# Optimizing a minibinder against a DUF7738 domain-containing protein

The target was a DUF7738 domain-containing protein from a Bacteroidales bacterium, and the sequence used may be one domain of it. The binder was a 70-residue helical minibinder.

Target sequence: MELEIKLKKGIGELTFNSSIDQAIKLLGKPTDVENIGEDIDYPTTILHYDNLGLSLFFETNETCKLTCIDIDNLETIIFEQTILGCPSRQIEELMIENKIFNETKEKEDWGEMRISFEDYSIDFYFIDDKLVSVTFGK

Starting design: MSRREEIVRFFRKLARKRGRGRVAETLVDRFVRRNPELSDDELEEKLYELLIHLGLDGVEEAYEEFKARQ

The predicted pose of the binder on its target:
């Protein structure tokens, strides 16, 4: 499966609002499964695919649907371009070329920079001005 | 920075430092977004419980230091 981020829609053939069973049918058995958050009224199931650098978050309060994805795979694509390792200027230009504006930047205490496009529910994380991971949701 | 923002940044920082890649930090961000109506005290308590539930090393000690600064 090609690891293409489709903003607000999913990754590759996997779509937001998919069930756990649909994800497993598509991707096979996860490396690990975590069930967390019931004690704090935030029941979430996380499927980890370590070989893909992929983690899938299913929020169980509302029928256990895929709502959020973490990915750090070197083959990750958005808008037909491989993005891991790219400097922030390249990511910003790519987003502008696709008419996605209104970024927010935040430099974290621990040395990472986060560039967020909240209207599209996507966060890009950089270490030493190189993209290292993306978190996005529906 | 408001108290709520300080709470969120503390737990995001701790989750990033002690967690499995990005996952724990993502859980913190998702929890905060889903619970805008929690008071600052309730949010603080539940984020602490989340990180304890995840079994991350050194959470209790880090939290005691955070509380001492309050």
């Amino acid at each position: 499966m090609e690891l293409e981020i489709k903003l607000k829609k999913g990754i590759g053939e996997l779509t937001f609002n998919s069930s756990i069973d649909q994800a497993i049918k598509l991707l096979g058995k996860p490396t690990d499964v975590e069930n967390i958050g019931e004690d704090i009224d935030y029941p979430t199931t996380i499927l980890h695919y370590d070989n893909l650098g992929l983690s899938l978050f299913f929020e169980t309060n509302e029928t256990c649907k895929l709502t959020c994805i973490d990915i750090d795979n070197l083959e990750t694509i958005i808008f037909e371009q491989t993005i891991l390792g790219c400097p922030s200027r390249q990511i910003e230009e790519l987003m502008i070329e696709n008419k996605i504006f209104n970024e927010t930047k935040e430099k974290e205490d621990w040395g990472e920079m986060r560039i967020s496009f909240e209207d599209y529910s996507i966060d890009f994380y950089f270490i030493d001005d190189k993209l290292v991971s993306v978190t996005f949701g529906k | 920075m408001s108290r709520r923002e300080e709470i969120v940044r503390f737990f995001r920082k701790l989750a990033r430092k002690r967690g499995r890649g990005r996952v724990a930090e993502t859980l913190v961000d998702r929890f905060v977004r889903r619970n805008p109506e929690l008071s600052d005290d309730e949010l603080e308590e539940k984020l602490y419980e989340l990180l304890i539930h995840l079994g991350l090393d050194g959470v209790e000690e880090a939290y005691e230091e955070f509380k001492a600064r309050q």

## The site and the starting interface

The target offered a face of β-strands edged by loops. Ile36, Thr44, Ile46 and Phe57 formed an apolar patch, with Ile40 and Tyr42 on a neighboring loop. Around these lay many acidic residues, among them Asp32, Glu59, Asp70, Glu106, Glu108, Asp109 and Glu112, with Trp110 exposed between them.

In the starting design, helix 1 set Arg9, Arg12, Lys13 and Arg16 against the acidic stretch and Trp110. Helix 2 crossed the strands, with Leu27 on the apolar patch and Arg22, Arg30 and Arg34 paired with acids. Helix 3 covered Ile36 and Ile40.

All structures and outcomes below were computed, not measured. Each round was compared with the running best, which at first was the starting design.

## Round 1: Arg9→Glu and Glu25→Asn

This pair of swaps was predicted to be strongly deleterious, and the running best stayed. Arg9, on helix 1, had formed salt bridges with the target's Glu106, Glu108 and Asp109; Glu25, on helix 2, had sat near Glu112, a like charge. The variant gave no reliable binding arrangement. Glutamate at 9 probably met repulsion from the three acids, though the round did not separate the swaps.

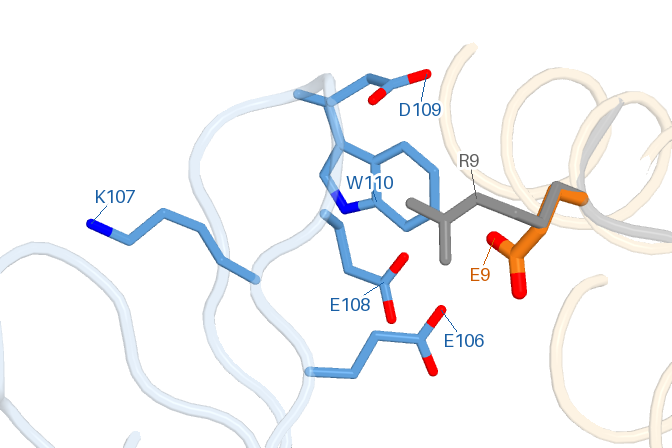
Binder swap Arg9→Glu, with the old side chain gray, the new one orange and target residues including Glu106, Glu108 and Asp109 blue, the variant being laid onto the earlier design's pose. In every panel, a dashed line is a polar contact in that particular model; the text goes by what most predictions agree on, which may be fewer bonds.

## Round 2: Arg12→His and Arg16→Lys

The double swap was expected to be a weaker binder and was dropped. On helix 1, Arg12 had bridged the target's Glu108 and lain against Trp110; His12 contacted Arg114 instead. Lys16 kept the salt bridge with Glu112 and the Trp110 contact. Histidine, mostly uncharged at neutral pH, was probably a poorer partner for the acids, but the two effects were not isolated.

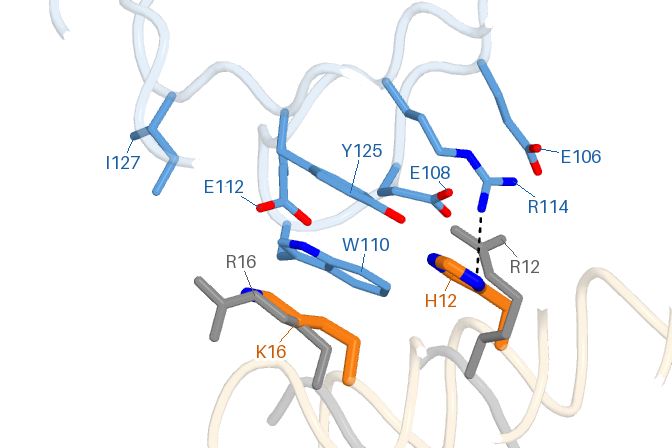
Binder swaps Arg12→His and Arg16→Lys near target residues Glu108, Trp110, Glu112 and Arg114.

## Round 3: Arg33→Met

This single swap on helix 2 was predicted to be deleterious, so Arg33 was retained. Neither side chain held a lasting contact with the target. Elsewhere, Lys13 even gained a salt bridge with the target's Glu108. The contacts did not explain the loss.

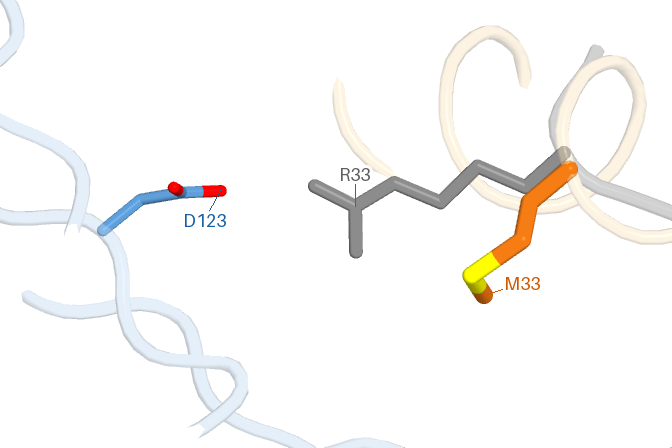
Binder swap Arg33→Met, drawn with target residue Asp123.

## Round 4: Arg9→Glu, Leu27→Ile and His53→Lys

The triple swap was predicted to be strongly deleterious and went no further. Leu27, on helix 2, had filled the apolar patch of Ile36, Ile46 and Phe57, while His53, on helix 3, had touched Ile36. No trustworthy pose emerged, so the new side chains could not be assigned contacts. Reversing the charge at 9 beside target acids was a likely contributor, not a proven cause.

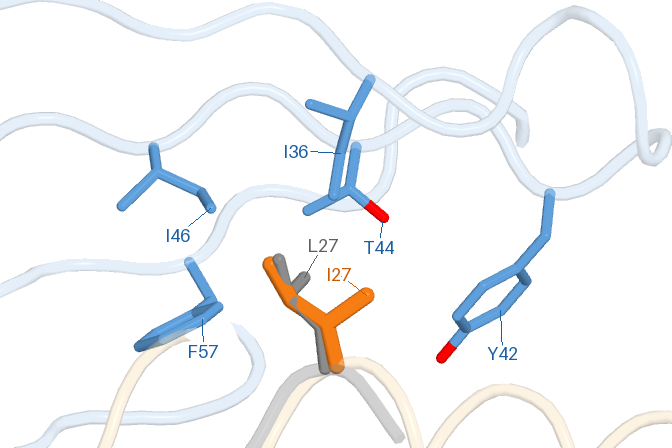
Binder swap Leu27→Ile near target residues Ile36, Thr44, Ile46 and Phe57.

## Round 5: Arg9→Glu, Leu27→Ile and Gly58→Ala

Again the combination was expected to be a far weaker binder, and the starting design remained the running best. Gly58, in a loop, had made no lasting target contact. The binding arrangement was once more unreliable. Glu9 would again have faced Glu106, Glu108 and Asp109, which may have contributed, but the effect of Leu27→Ile stayed hidden behind it.

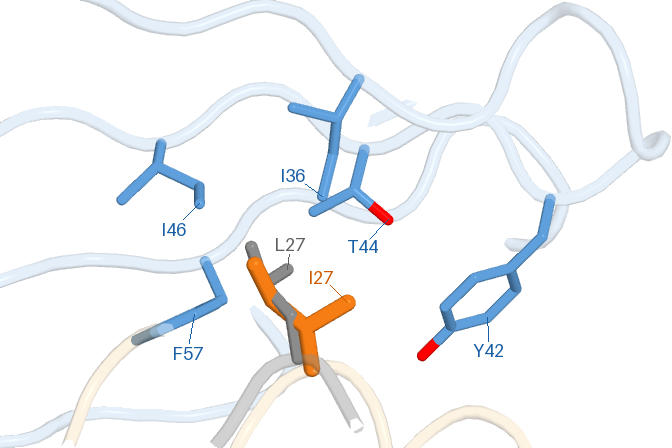
Binder swap Leu27→Ile, shown with target residues Ile36, Ile46 and Phe57.

## Round 6: Leu27→Ile, Arg34→Glu and Lys67→Arg

Predicted to be strongly deleterious, this set was also left behind. Arg34, on helix 2, had bridged the target's Glu59 and rested on Tyr42; Lys67, on helix 4, had no steady contact. The model again found no dependable pose. Glutamate at 34 probably replaced attraction to Glu59 with repulsion, although Leu27→Ile might also have mattered.

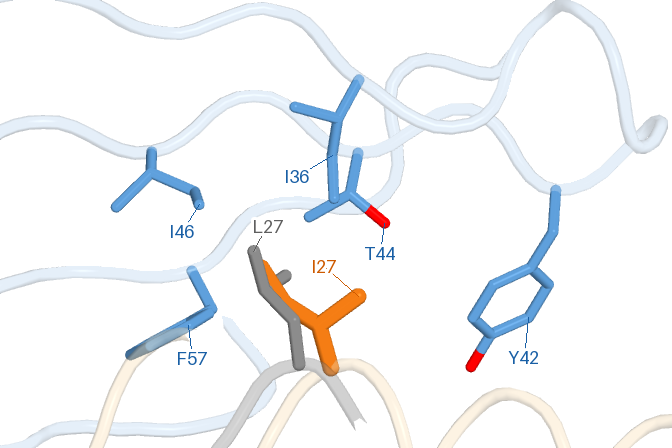
Binder swap Leu27→Ile beside target residues Ile36, Tyr42, Ile46 and Phe57.

## Round 7: Arg22→Gly

This lone swap on helix 2 was predicted to be strongly deleterious and was not kept. Arg22 had bridged the target's Glu112, hydrogen-bonded to Ser133 and lain against Asp70 and Tyr125. Gly22 left only faint contact with Asp70 and Ser133, and the whole pose shifted. Glycine has no side chain to replace those interactions, which probably accounted for much of the loss.

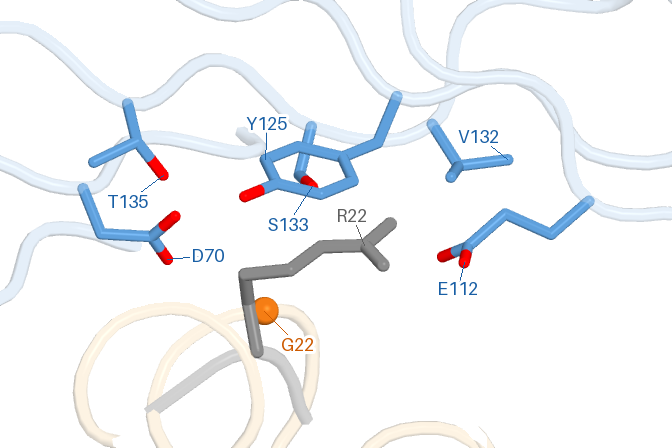
Binder swap Arg22→Gly near target residues Asp70, Glu112, Tyr125 and Ser133.

## Round 8: Glu25→Lys and Glu49→Phe

The pair was expected to be a much weaker binder, leaving the running best unchanged. Lys25 gained a hydrogen bond to the target's Tyr125 and removed the like charge near Glu112. On helix 3, Phe49 made less of Ile40 than Glu49 had. Meanwhile Arg22 turned from Glu112 and Tyr125 toward Asp70 and Asp72. A second positive charge beside Arg22 may have disturbed it, but neither swap was tested alone.

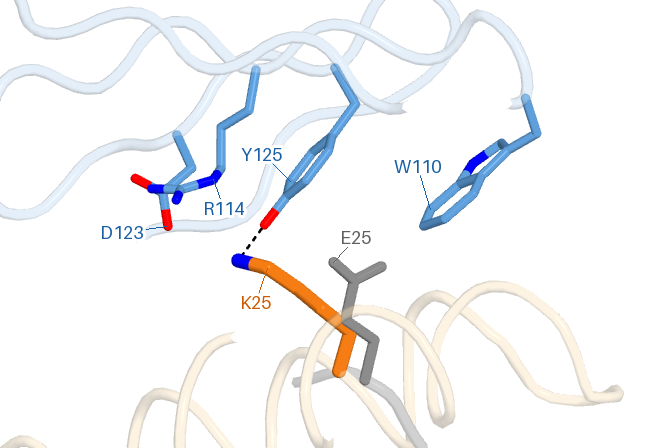
Binder swap Glu25→Lys near target residues Trp110, Arg114, Asp123 and Tyr125.

## Round 9: Arg9→Tyr and Glu49→Asp

Together these swaps were predicted to be strongly beneficial, and the variant became the running best. Tyr9 gave up three salt bridges but hydrogen-bonded to the backbone of the target's Asp109 and lay against Asp109 and Trp110. Asp49 lost the earlier contact with Ile40. An aromatic ring suited to Trp110 may explain the gain, though the share of Glu49→Asp remained unknown.

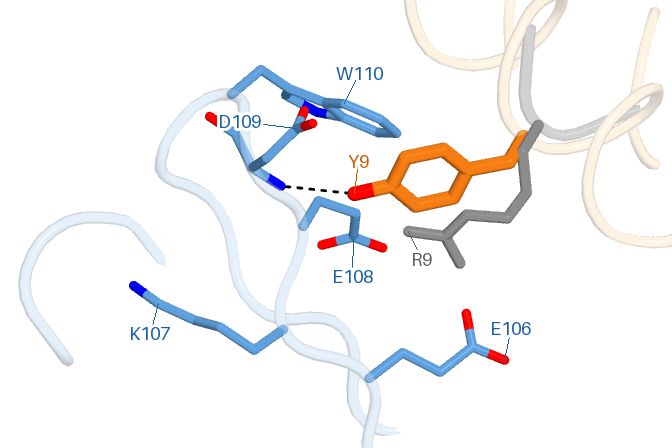
Binder swap Arg9→Tyr near target residues Glu106, Glu108, Asp109 and Trp110.

## Round 10: His53→Glu

This single swap on helix 3 was predicted to be beneficial and was carried forward. Glu53 kept the contact with the target's Ile36 and the hydrogen bond to the backbone of Gly37, lost the contact with Ile40, and came near Asp39, a like charge. Leu27, Phe31 and Arg34 gained contacts with Thr44, Ile40 and Tyr42. Those gains accompanied the improvement, but the contacts did not show why glutamate produced them.

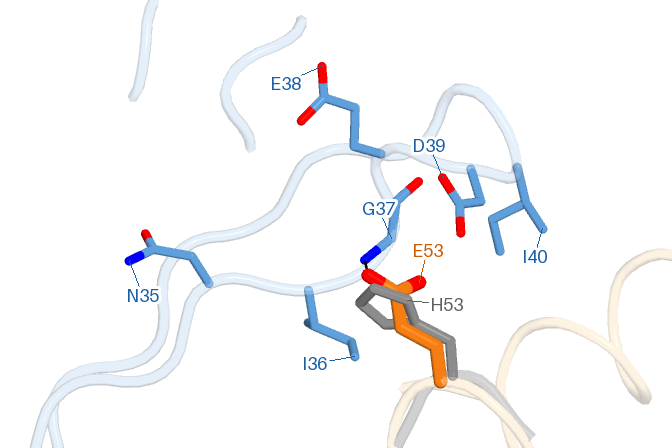
Binder swap His53→Glu near target residues Ile36, Gly37, Glu38, Asp39 and Ile40.

## Round 11: Thr26→Ile and Arg34→His

The pair was predicted to be strongly deleterious and was set aside. On helix 2, Ile26 kept the contacts of Thr26 with the target's Phe57, Asp70 and Thr135 but lost its hydrogen bond to Asp70. His34 still touched Tyr42 without the salt bridge to Glu59. The loss of that charge pairing was a plausible cause.

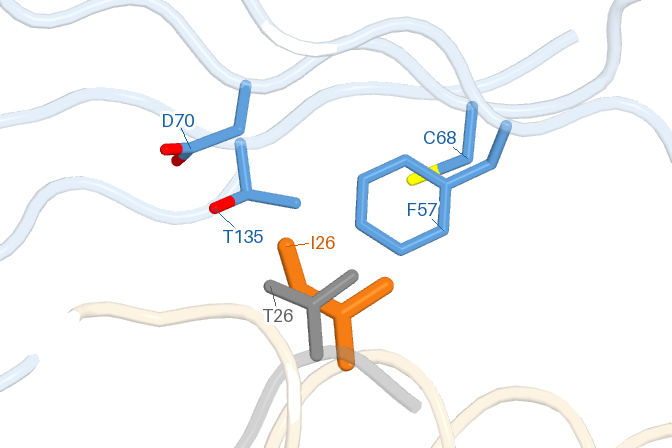
Binder swap Thr26→Ile near target residues Phe57, Cys68, Asp70 and Thr135.

## Round 12: Arg34→His

Alone, this swap was still expected to give a far weaker binder, and Arg34 stayed. His34 retained Tyr42 but lost the salt bridge with the target's Glu59, and distant Tyr9 lost its contacts with Asp109 and Trp110. Thr26→Ile was therefore not needed for a large loss. Histidine probably could not replace arginine's full positive charge in this setting.

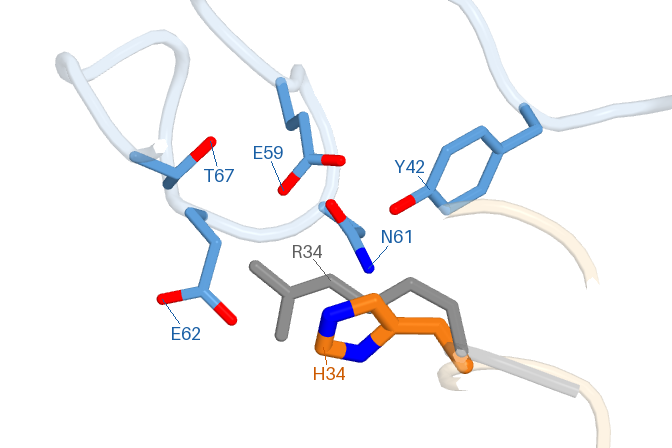
Binder swap Arg34→His near target residues Tyr42, Glu59 and Thr67.

## Round 13: Tyr9→Met, Leu27→Asn and Arg34→Ser

This triple swap was predicted to be strongly deleterious and was rejected. Met9 made no steady contact; Asn27 kept only Phe57 from the target's apolar patch; Ser34 hydrogen-bonded to Tyr42 but lost Glu59. Polar asparagine was probably ill suited to that patch, yet all three positions lost contacts and the blame could not be divided.

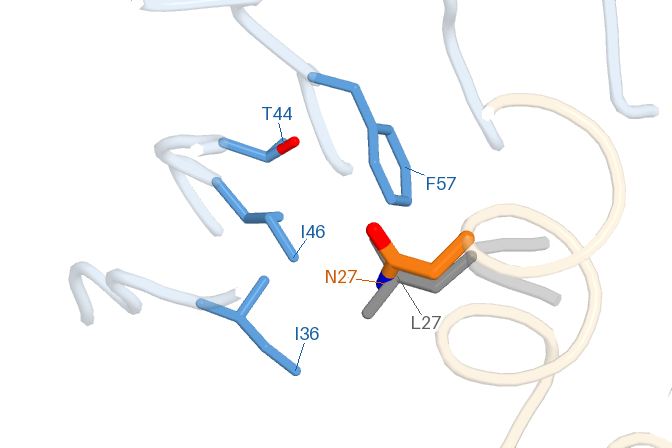
Binder swap Leu27→Asn near target residues Ile36, Thr44, Ile46 and Phe57.

## Round 14: Val23→Ser, Thr26→Ile and Arg34→His

The three helix 2 swaps were together predicted to be beneficial and became the running best. Ser23 made only light contact with the target's Ile46, His48, Ser55 and Phe57, where Val23 had lain firmly on His48 and Phe57. Ile26 held Phe57, Asp70 and Thr135, and His34 hydrogen-bonded to Tyr42. Compared with round 11, Val23→Ser was the only addition, so it reversed the outcome in this context. The contacts did not clearly explain how.

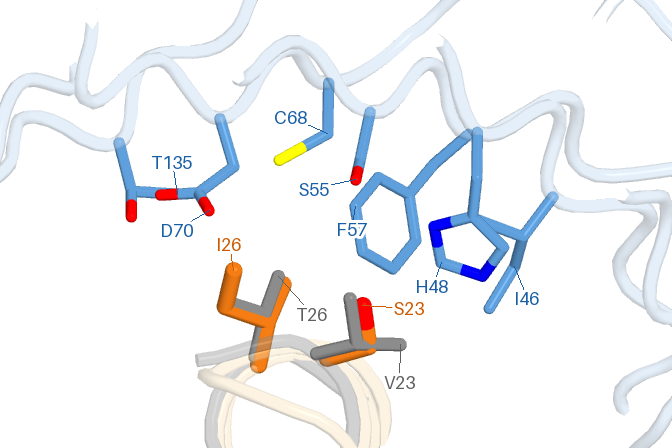
Binder swaps Val23→Ser and Thr26→Ile near target residues Ile46, His48, Phe57, Asp70 and Thr135.

## Round 15: Ile26→Val and Asn35→Glu

The pair was predicted to be neutral, so the running best was left as it was. Val26 kept the target's Phe57 and Thr135 but not Asp70. Glu35, in a loop, lost a faint contact with Tyr42. Valine is only slightly smaller than isoleucine and similarly apolar, which may explain the small overall effect.

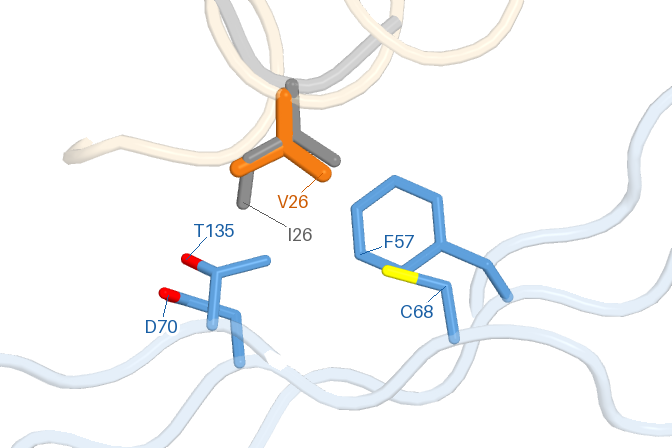
Binder swap Ile26→Val near target residues Phe57, Cys68, Asp70 and Thr135.

## Round 16: Arg16→Lys, Ile26→Glu and Leu54→Tyr

This set was expected to be a far weaker binder and was discarded. Lys16 preserved the contacts with the target's Trp110 and Glu112, and Tyr54, on helix 3, added a hydrogen bond to Glu34. Glu26 still touched Phe57 and Thr135 but came near Asp123. Negative charge there was probably unfavorable, though the swaps were not separated.

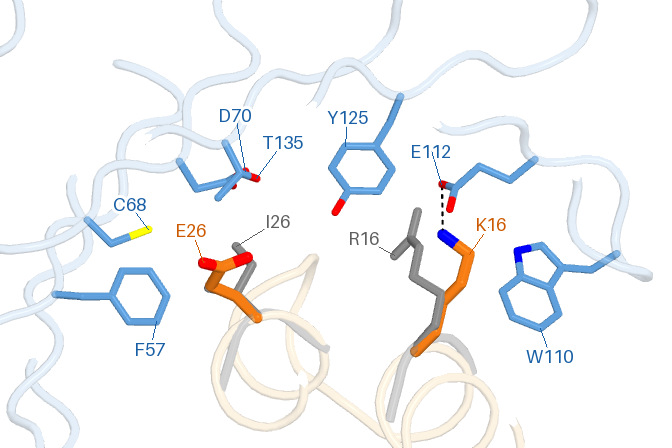
Binder swaps Ile26→Glu and Arg16→Lys near target residues Phe57, Asp70, Trp110, Glu112 and Thr135.

## Round 17: Ser23→Ile, Ile26→Ala and Arg33→His

Predicted to be strongly deleterious, the triple swap left the running best in place. The model did not settle on a credible pose, so no new contacts could be read. Alanine at 26 may have been too small to cover the target's Phe57 as isoleucine had, but the other two swaps could equally have contributed.

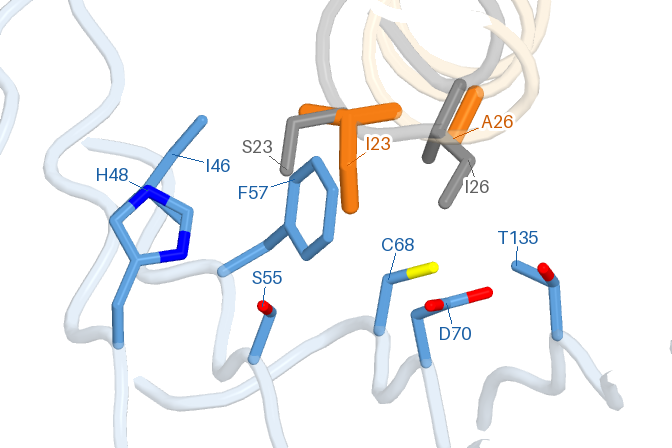
Binder swaps Ser23→Ile and Ile26→Ala near target residues Ile46, His48, Phe57, Asp70 and Thr135.

## Round 18: Ser23→Tyr and Glu53→Gln

The pair was predicted to be deleterious and was not adopted. Tyr23 gained a hydrogen bond to the target's Glu34 and broad contact with Ile46, His48 and Phe57. Gln53 kept Ile36 and the backbone of Gly37 but lost Glu38 and Asp39. Arg20 also lost its salt bridge with Asp50. Tyrosine's bulk may have disturbed its surroundings, but the round could not confirm this.

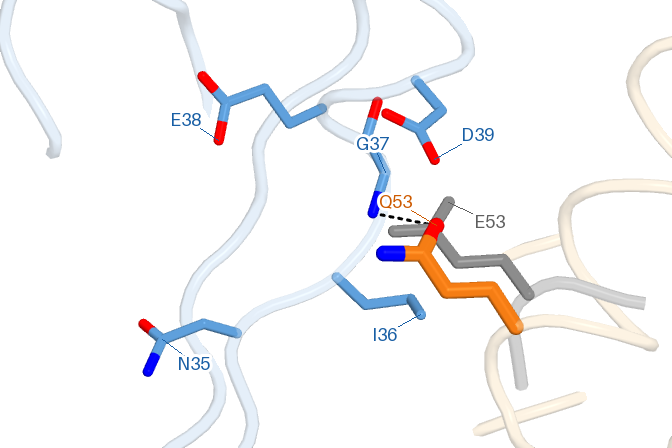
Binder swap Glu53→Gln near target residues Ile36, Gly37, Glu38 and Asp39.

## Round 19: Glu53→Lys

This single swap was expected to be a weaker binder, so Glu53 remained. Lys53 turned a like-charge approach into a salt bridge with the target's Asp39, yet lost Ile36 and the backbone hydrogen bonds to residues 37 to 39. Phe31, Lys46 and Leu50 also lost Ile40. One salt bridge probably did not repay those lost contacts.

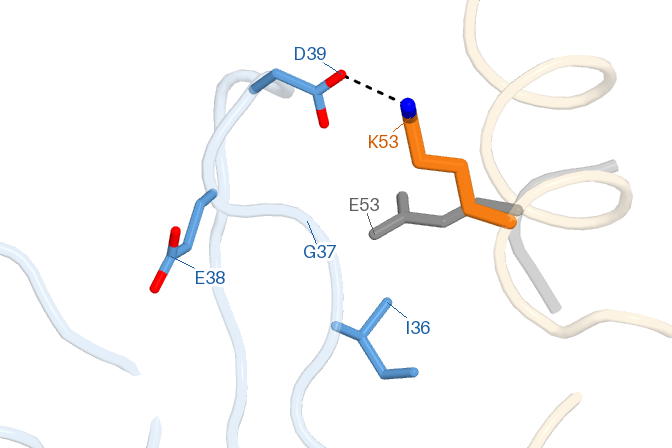
Binder swap Glu53→Lys near target residues Ile36, Gly37, Glu38 and Asp39.

## The final design

The overall best was the design from round 14, carrying Arg9→Tyr, Val23→Ser, Thr26→Ile, Arg34→His, Glu49→Asp and His53→Glu. It was predicted to be a far stronger binder than the start.

Final design: MSRREEIVYFFRKLARKRGRGRSAEILVDRFVRHNPELSDDELEEKLYDLLIELGLDGVEEAYEEFKARQ

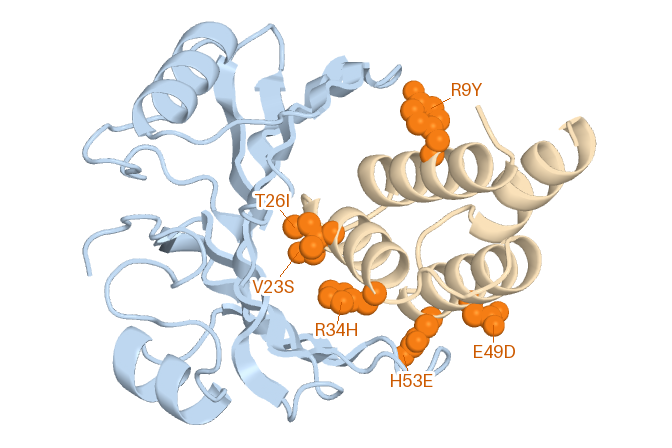
The whole final complex, with the target pale blue, the binder pale orange and the side chains that differ from the start shown as orange spheres.

## What this target wanted from a binder

The predictions favored positive side chains against the target's acids, above all Arg22, whose loss alone was strongly deleterious. Arg12 and Arg16 were also best kept, although their replacements were never tested singly. At position 9, beside Trp110, tyrosine was favored; glutamate and methionine appeared only in losing combinations.

Over the apolar patch, Leu27 was worth retaining, with the caution that isoleucine and asparagine were always tested alongside other swaps. Position 26 suited isoleucine, and valine looked nearly equivalent; glutamate and alanine occurred only in poor combinations. Positions 23, 26 and 34 had to be judged together: His34 failed with Val23 but was accepted with Ser23 and Ile26. Larger residues at 23 were not supported in the final background.

At position 53, the predictions favored glutamate over histidine and lysine, and probably over glutamine, even near Asp39. Local charge matching was thus an incomplete guide. Arg33, too, merited keeping despite having no steady contact. The main things to avoid were lost positive charge at Arg22, negative charge facing the acids, and a new salt bridge bought with apolar contacts.